# Reading a minibinder's interface through its mutants

The target is the pyridoxamine 5'-phosphate oxidase putative domain-containing protein of Geoglobus acetivorans.

Target sequence: MEKDEILEMFNGDCSGRIFWVSTCGDLPHLAPVCFVKNMDGKVVVAYNFIVKTTRLVEETGKASIGFAERGKSGFYGYLVKGRAWMDYDGEYFREIRKFVEEKTGGKRSPRGALVIEPEEIYSLSPGNERKKLF

Starting binder, 93 residues: QRKPKLFPVRKASNVVVARDKNGRIYFIFPEDDGGFDFYADSDDPEYKEAAIRLLRKEGYKASEESVKVFVVPDDDSNYDAYDDYFDDYYGNN

Here is the predicted structure of the unmutated complex.
């Protein structure tokens, strides 16, 4: 599967797919998210109130995001790891805010965007080669 | 002096990101009414005073009355703020 095809799976409007963001603290931290878009090869996550995950991104500059689901041909998923930063007032933030506001009829508005530059992409499919793809 | 000090890390139009001498990150959000929401690890008034001093140094009009402290636990007992999105999705609101 092409890198771009995998990254297109990182689009969610909270009507189906749930993603998990991992950040590095004294202990591993994991938080679920569902407003996610692929923007120019980056994975962009909408964030409203930014507590432990965004603090750890600011402290470490790194995050991972992944999902795993049951499909027709068995269990599958992908994990993206890379450099990460917060965009509070730039183009990624404005685009993800627009997306969230459209999907929620204006009931929700994020205060920031978590942006992940994919440096490593892994397949999580069991029974197939689970490996680093990129 | 035993007073905590906050150092600026990043200033954007909608947030001031600060750190203390140990590297812990804090967020201060300017609000539409001219107030500020300070997300801190405790309600220690010395840290509120440190946030006010930082905001004034960064050019904001900040005071005891305009800064509101939100204590953020550093454990897994509270999800990130995106729980509101899951609540709408699962119909909990």
């Amino acid at each position: 599967m092409e890198k771009d095809e995998i990254l297109e799976m990182f689009n969610g409007d909270c009507s189906g797919r749930i993603f998990w963001v991992s950040t590095c603290g004294d202990l591993p931290h994991l938080a679920p998210v569902c407003f996610v878009k692929n923007m120019d090869g980056k994975v962009v996550v909408a964030y409203n109130f930014i507590v432990k995950t965004t603090r750890l991104v600011e402290e470490t500059g790194k995050a991972s995001i992944g999902f795993a689901e049951r499909g027709k041909s068995g269990f599958y998923g992908y994990l993206v790891k890379g450099r990460a930063w917060m965009d509070y007032d730039g183009e990624y933030f404005r685009e993800i805010r627009k997306f969230v506001e459209e999907k929620t009829g204006g009931k929700r508005s994020p205060r920031g965007a978590l942006v992940i530059e994919p440096e490593e992409i892994y397949s999580l499919s069991p029974g197939n080669e689970r490996k680093k793809l990129f | 002096q035993r007073k905590p000090k906050l150092f600026p890390v990043r200033k954007a139009s909608n947030v001031v990101v600060a750190r203390d001498k140990n590297g812990r990150i804090y967020f201060i959000f300017p609000e539409d009414d001219g107030g500020f929401d300070f997300y801190a690890d405790s309600d220690d008034p010395e840290y509120k005073e440190a946030a006010i001093r930082l905001l004034r140094k960064e050019g904001y009009k900040a005071s005891e009355e305009s800064v509101k402290v939100f204590v953020v636990p550093d454990d897994d007992s509270n999800y990130d703020a995106y729980d509101d999105y899951f609540d709408d999705y699962y119909g909990n609101n």

The target's site includes a helix bearing Val51, Lys52, Thr54, Arg55, Glu58 and Glu59, the aromatic rings of Tyr47 and Tyr88, and the positive charges of Arg108 and Arg111. The binder meets it with strands, loops and its second helix.

All structures and binding effects here are computed from models, and none is measured. Every mutation is in the binder, and each mutant is compared with the parent sequence, the best design up to that point.

## Mutant 1

What follows from Ile25Val in strand 3, Asp76Gly in a loop and Phe86Val in helix 2?

Prediction: affinity is about unchanged, and the parent sequence stays. Val25 gives up packing against target Arg55 but hydrogen-bonds through the backbone to Arg55 and Glu59. Position 76 only grazes the target either way, and Val86 loses the old ring's contact with target Ile18. Together, these smaller side chains seem tolerated.

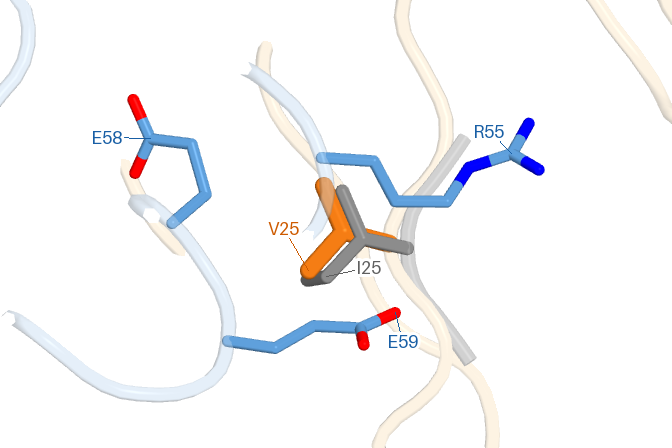
Ile25Val beside target Arg55, Glu58 and Glu59, with the old side chain gray, the new one orange and target residues blue. These views use one predicted model apiece and draw its polar contacts as dashes; the text follows the consensus of the predictions, so the two can differ.

## Mutant 2

Does adding a hydroxyl in strand 4, with Phe36Tyr, make a difference?

Prediction: there is no appreciable change, so the mutation is dropped. Neither ring stays in contact with the target, which presumably leaves the hydroxyl nothing to bind there.

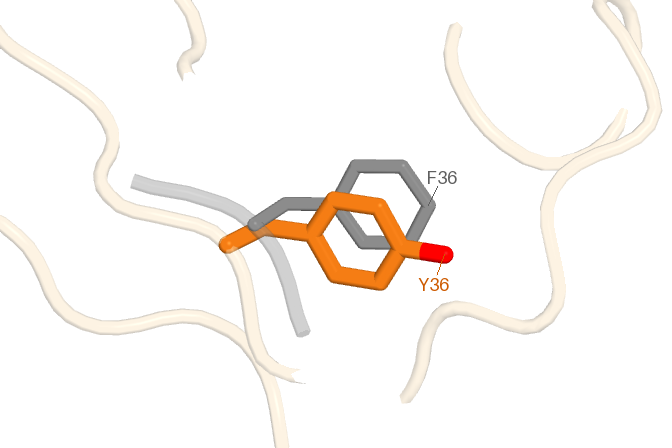
Phe36Tyr, with no target residue near enough to draw.

## Mutant 3

What happens when Phe27Gln replaces a ring in strand 3 with an amide?

Prediction: affinity increases, and this mutant becomes the parent sequence. Phe27 rests against target Thr54, Arg55 and Glu58. Gln27 instead hydrogen-bonds to target Tyr47, Thr54 and Tyr88, while lying against Tyr47 and Arg55. An amide can both donate and accept hydrogen bonds, which probably suits this cluster of hydroxyls.

The binder also resettles. Its Phe29 reaches target Tyr47 and its Tyr39 reaches target Val51, while its Ser13 loses hydrogen bonds to target Asp89.

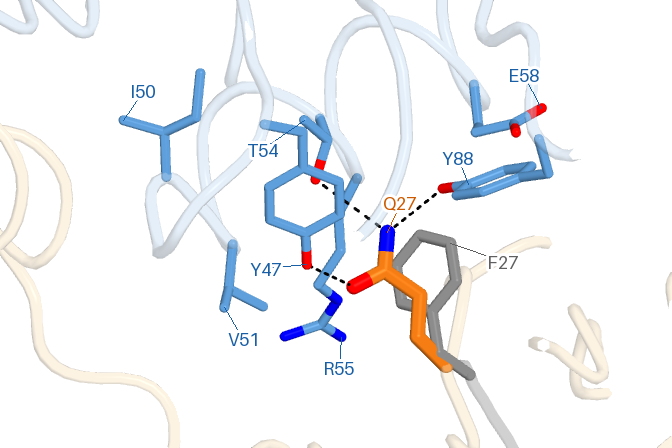
Phe27Gln among target Tyr47, Thr54, Arg55, Glu58 and Tyr88.

## Mutant 4

How does the binder respond when Tyr39Phe removes a hydroxyl from strand 4?

Prediction: affinity holds level, leaving the parent sequence in place. The hydrogen bond to target Arg111 goes, but the ring still lies against Val51 and Arg111, and binder Phe29 picks up target Tyr88. The hydroxyl appears dispensable.

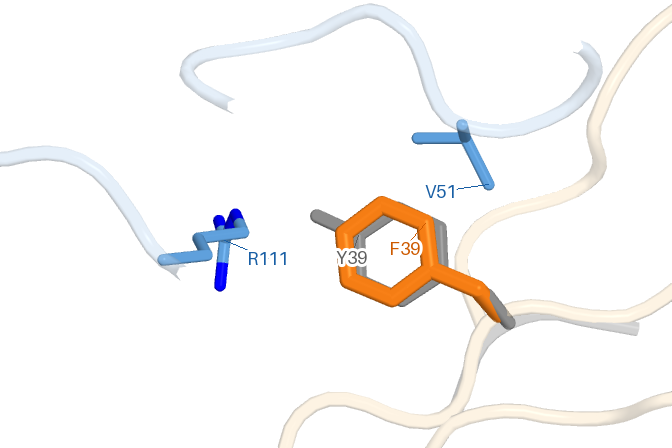
Tyr39Phe next to target Val51 and Arg111.

## Mutant 5

Suppose Tyr39Phe comes with two loop mutations, Val72Ile and Asn78Ala. What then?

Prediction: a gain, and all three are carried forward. Phe39 behaves as before. Ile72 keeps valine's contacts with target Val51 and Lys52 but not Arg55, which binder Arg24 now touches. Position 78 has no lasting contact.

Since Tyr39Phe alone is neutral, the gain probably involves a loop mutation. Isoleucine may fit the nonpolar surface of Val51 and the Lys52 stem better, though the contacts do not establish this.

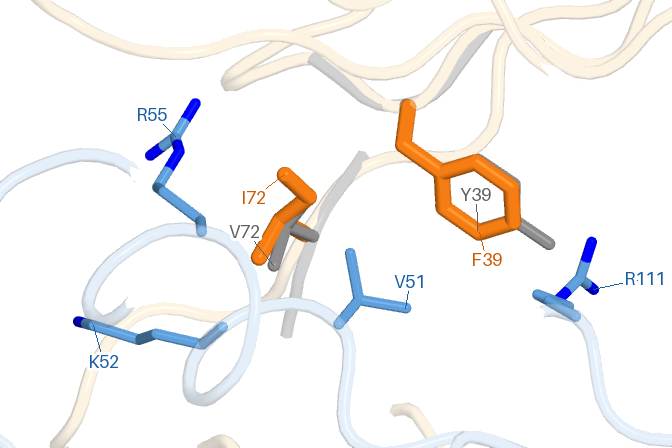
Val72Ile and Tyr39Phe with target Val51, Lys52, Arg55 and Arg111.

## Mutant 6

What is the effect of Ala12Lys in strand 1, Asp75Gln in a loop and Tyr90Glu in helix 2?

Prediction: affinity decreases sharply, and none is kept. Lys12 touches target Asp89, as alanine does, without forming a salt bridge. Gln75 trades a glancing contact with target His29 for a hydrogen bond to the Leu30 backbone, and Glu90 loses a faint contact with target Phe49. The binder shifts position, but these modest local changes do not explain so large a loss.

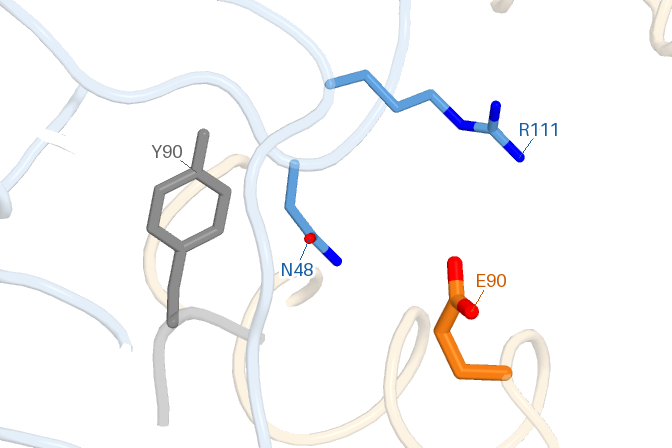
Tyr90Glu near target Asn48 and Arg111, with the old binder overlaid on the new pose.

## Mutant 7

Where do Pro8Val in strand 1, Gly35Thr in strand 4 and the loop mutations Asp74Glu and Ala81Ser lead?

Prediction: they bring a gain, and this mutant is the new parent sequence. Asp74 by now only brushes target Lys52, whereas Glu74, one carbon longer, forms a salt bridge with it. Elsewhere, binder Arg10 meets target Tyr88, and binder Ile72 reaches target Arg55.

The other mutated positions stay off the target, although valine and threonine generally suit strands better than proline and glycine. Both the bridge and firmer strands could contribute, and this mutant cannot separate them.

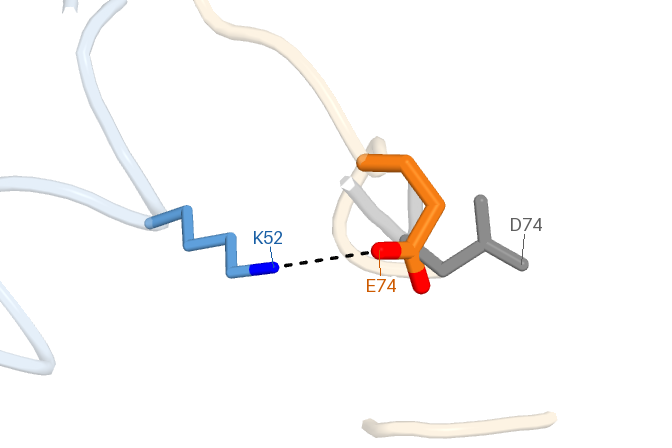
Asp74Glu beside target Lys52.

## Mutant 8

How does the binder fare with Arg19Lys in strand 2, Phe39Leu in strand 4, Glu46Gln in helix 1 and Tyr85Phe in helix 2?

Prediction: affinity decreases, so the parent sequence stands. Leu39 retains target Val51 but loses Arg111, perhaps because it lacks a flat aromatic face for the arginine to lie against. Residue 85 moves from target Phe35 to Thr104 and Arg108. Positions 19 and 46 make no persistent contact, leaving 39 and 85 the likelier causes.

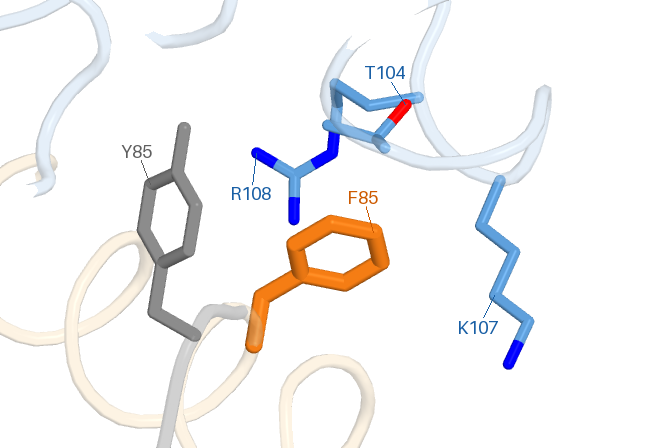
Tyr85Phe near target Thr104, Lys107 and Arg108, with the old binder overlaid on the new pose.

## Mutant 9

What if Gln27Phe restores the original ring, alongside the loop mutations Ile72Ala and Asp75Glu, and Tyr85Phe?

Prediction: a large loss, and the mutant is set aside. Phe27 lies along the target helix but cannot make glutamine's hydrogen bonds to Tyr47, Thr54 and Tyr88. Ala72 reaches target Val51 but no longer Lys52 or Arg55. Phe85 leaves target Phe35, and position 75 still only grazes target His29. The lost hydrogen bonds fit the lesson of mutant 3, though the lost packing may share the blame.

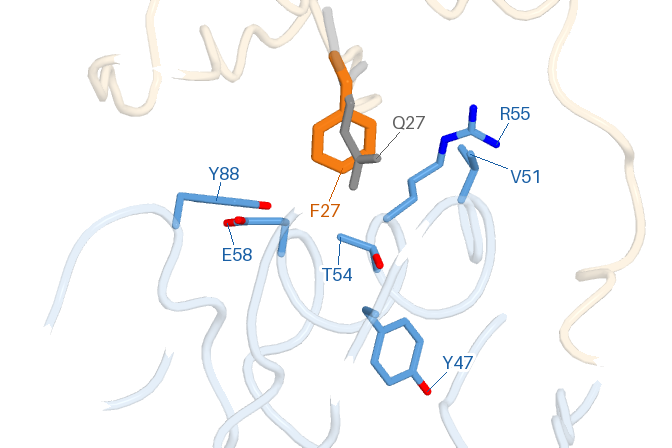
Gln27Phe among target Tyr47, Val51, Thr54, Arg55, Glu58 and Tyr88.

## Mutant 10

What comes of the loop mutations Asn14Met and Asp80Val, with Phe29Glu in strand 3 and Asp88Glu in helix 2?

Prediction: affinity falls steeply, and the parent sequence is retained. The mutant has no reliably modelled placement, so only the old contacts can guide us. Asn14 hydrogen-bonds to the backbone of target Tyr88 and Arg111, and Phe29 nestles against target Tyr47, Tyr88 and Arg111. Binder Asp80 and Asp88 pair with target Arg108 and Lys107, respectively. Putting a charge among aromatic rings while removing the amide at 14 is plausibly costly.

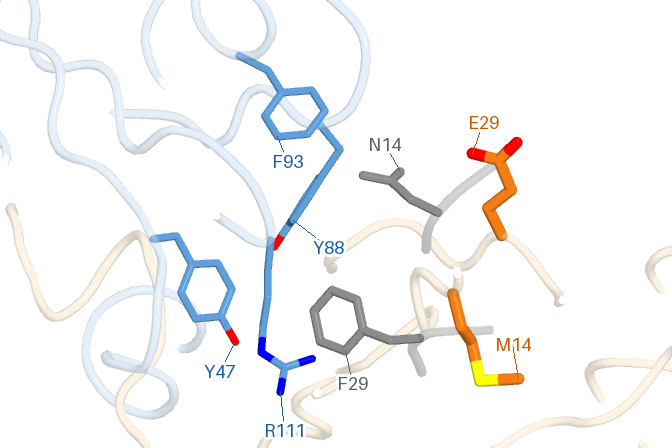
Phe29Glu and Asn14Met near target Tyr47, Tyr88, Phe93 and Arg111, with the mutant overlaid on the earlier design's pose.

## Mutant 11

What does Asn14Tyr do together with Arg24Lys and Ile25Val in strand 3?

Prediction: the result is a loss, and these mutations are discarded. Tyr14 forfeits the hydrogen bonds to the target backbone and just skims target Arg97. Lys24 loses arginine's salt bridge to target Glu59 and its packing against Arg55, yet remains close to that like charge. Val25 keeps its backbone bonds and is tolerated in mutant 1, so suspicion falls mainly on positions 14 and 24.

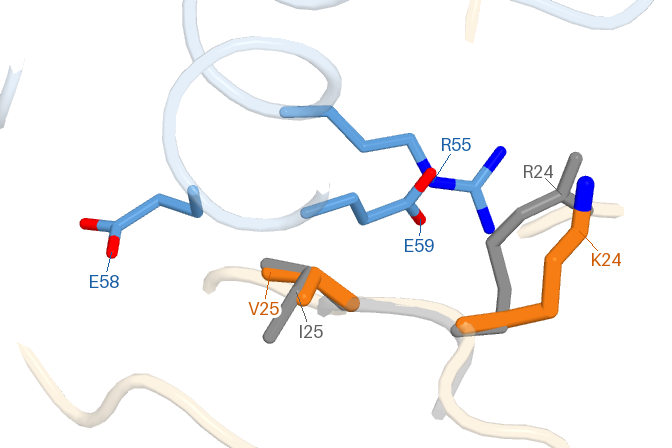
Ile25Val and Arg24Lys facing target Arg55, Glu58 and Glu59.

## Mutant 12

What happens when Gln27Phe and Glu74Asp are combined with Glu58Gln in the binder's helix 1 and Asp88Tyr in its helix 2?

Prediction: affinity decreases, and the parent sequence remains. Phe27 again replaces hydrogen bonds with packing, and binder Phe29 loses target Tyr47. The shorter Asp74 gives up the salt bridge to target Lys52, while the uncharged binder Tyr88 gives up the one to target Lys107. Binder position 58 stays clear of the target. Several polar links vanish together, so their separate costs are unknown.

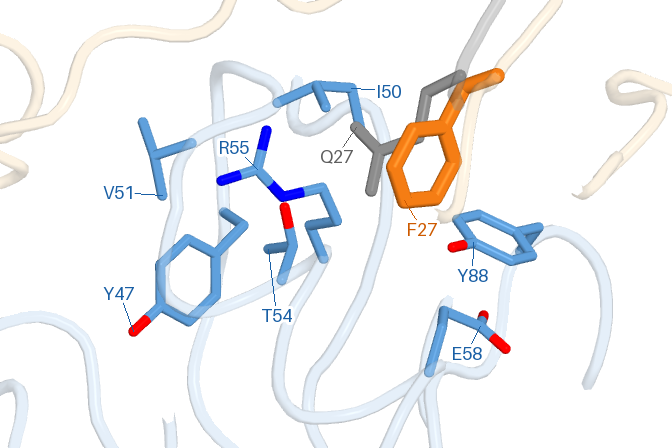
Gln27Phe among target Tyr47, Ile50, Arg55, Glu58 and Tyr88.

## Mutant 13

What does removing a single loop charge, with Asp80Gln, do?

Prediction: affinity is essentially the same, and the mutation is not adopted. Residue 80 exchanges its salt bridge to target Arg108 for contact with target Phe49. Either the new contact compensates or the bridge contributes little, perhaps because binder Asp84 also pairs with Arg108 in the parent sequence.

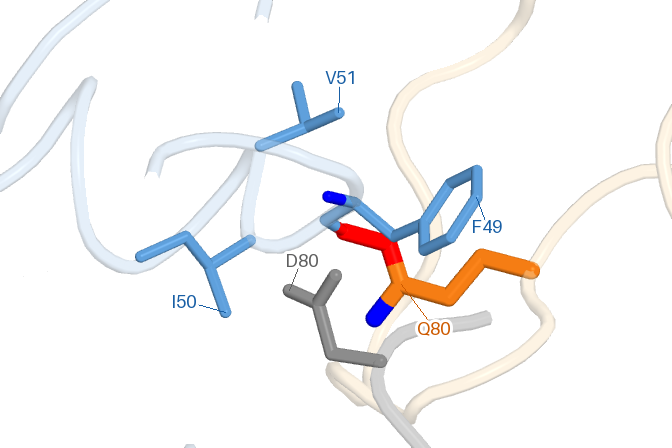
Asp80Gln near target Phe49, Ile50 and Val51, with the old binder overlaid on the new pose.

## Mutant 14

And if Asp80Gln is joined by Glu31Asn in strand 3 and Val71Leu in strand 5?

Prediction: neither gain nor loss emerges, so the parent sequence is kept. Gln80 again meets target Phe49, and binder Asp88 now pairs with target Arg108, possibly standing in for Asp80. Asn31 loses only a marginal contact with target Arg111, and position 71 has no stable contact either way.

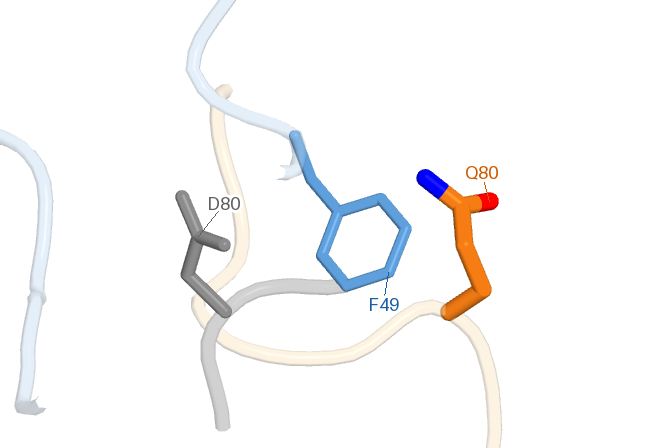
Asp80Gln beside target Phe49, with the old binder overlaid on the new pose.

## Mutant 15

How do Asp32Pro in a loop, Glu58Gln in helix 1 and Asp84Glu in helix 2 affect the binder?

Prediction: affinity hardly moves, and none is carried forward. Binder positions 32 and 58 remain off the interface. Glu84 loses aspartate's salt bridge to target Arg108, while binder Tyr79 comes to rest against that arginine. A longer acid does not necessarily pair better, and this bridge too seems replaceable.

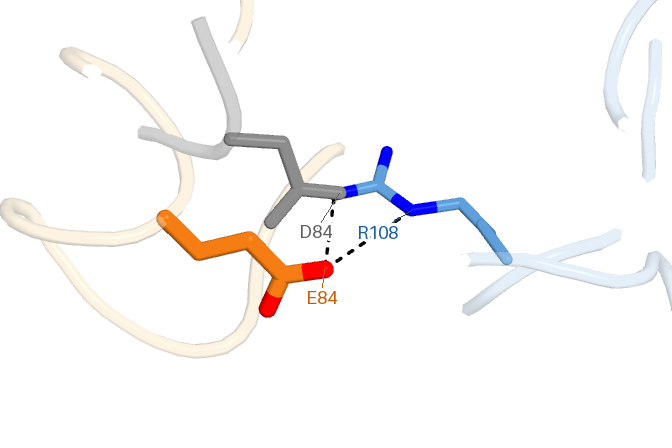
Asp84Glu near target Arg108.

## Mutant 16

What results from the loop mutations Asn14Val and Tyr82Trp, with Tyr85Ala in helix 2?

Prediction: a large loss leaves the parent sequence in place. Val14 touches target Tyr88 and Phe93, but its side chain cannot hydrogen-bond to the target backbone. Ala85 loses target Phe35, and position 82 has no regular contact. The binder shifts, and its Val17 parts from target Tyr88. Every replacement of Asn14 or Tyr85 accompanies a predicted loss, though neither position is tested alone.

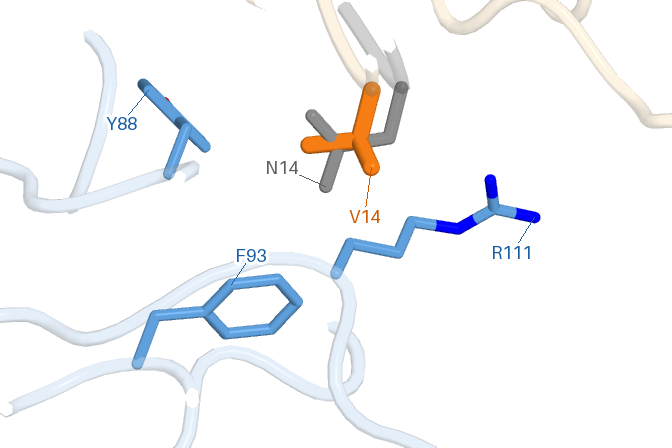
Asn14Val near target Tyr88, Phe93 and Arg111.

## Mutant 17

Does Phe7Thr, in strand 1, alter the picture?

Prediction: affinity stays about level, and the mutation is not kept. Neither side chain holds a contact with the target, so the interface is probably indifferent to the swap.

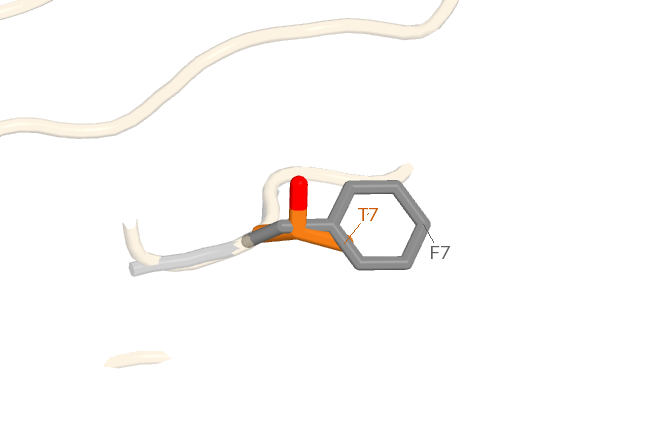
Phe7Thr, with no target residue within drawing range.

## What the target wants

The best design overall is mutant 7, with a large predicted gain over the start and a confidently modelled interface. It carries Pro8Val, Phe27Gln, Gly35Thr, Tyr39Phe, Val72Ile, Asp74Glu, Asn78Ala and Ala81Ser.

Final binder: QRKPKLFVVRKASNVVVARDKNGRIYQIFPEDDGTFDFFADSDDPEYKEAAIRLLRKEGYKASEESVKVFVIPEDDSAYDSYDDYFDDYYGNN

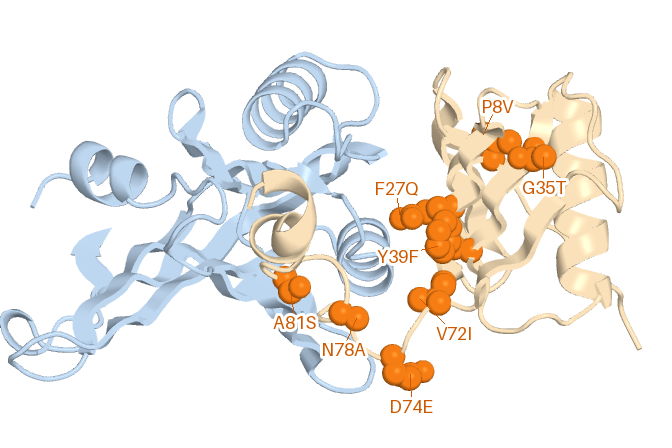
The final complex, with the target pale blue, the binder pale orange and side chains that differ from the start as orange spheres.

The predictions most clearly favor glutamine at binder position 27, hydrogen-bonding to target Tyr47, Thr54 and Tyr88. This is the only gain traced to a single mutation.

On the less direct evidence of combined mutations, they favor aromatic rings at binder 29 and 39 against target Arg111, and Tyr85 against target Phe35. They also favor a small amide at binder 14 for the target backbone. Along the target helix, the preferred binder has a branched nonpolar residue at 72, a glutamate at 74 long enough to reach Lys52, and Arg24 paired with Glu59.

In the final model, binder Ile25 and Asp76 add hydrogen bonds along that helix, although an early mutant tolerates replacing both. The acids at binder 80 and 84 pair with target Arg108, but either bridge can go with little predicted effect.

The predictions argue against phenylalanine at binder 27 and, more tentatively, against a charge at 29, hydrophobic replacements at 14, and shrinking the side chains at 39, 72, 74 or 85.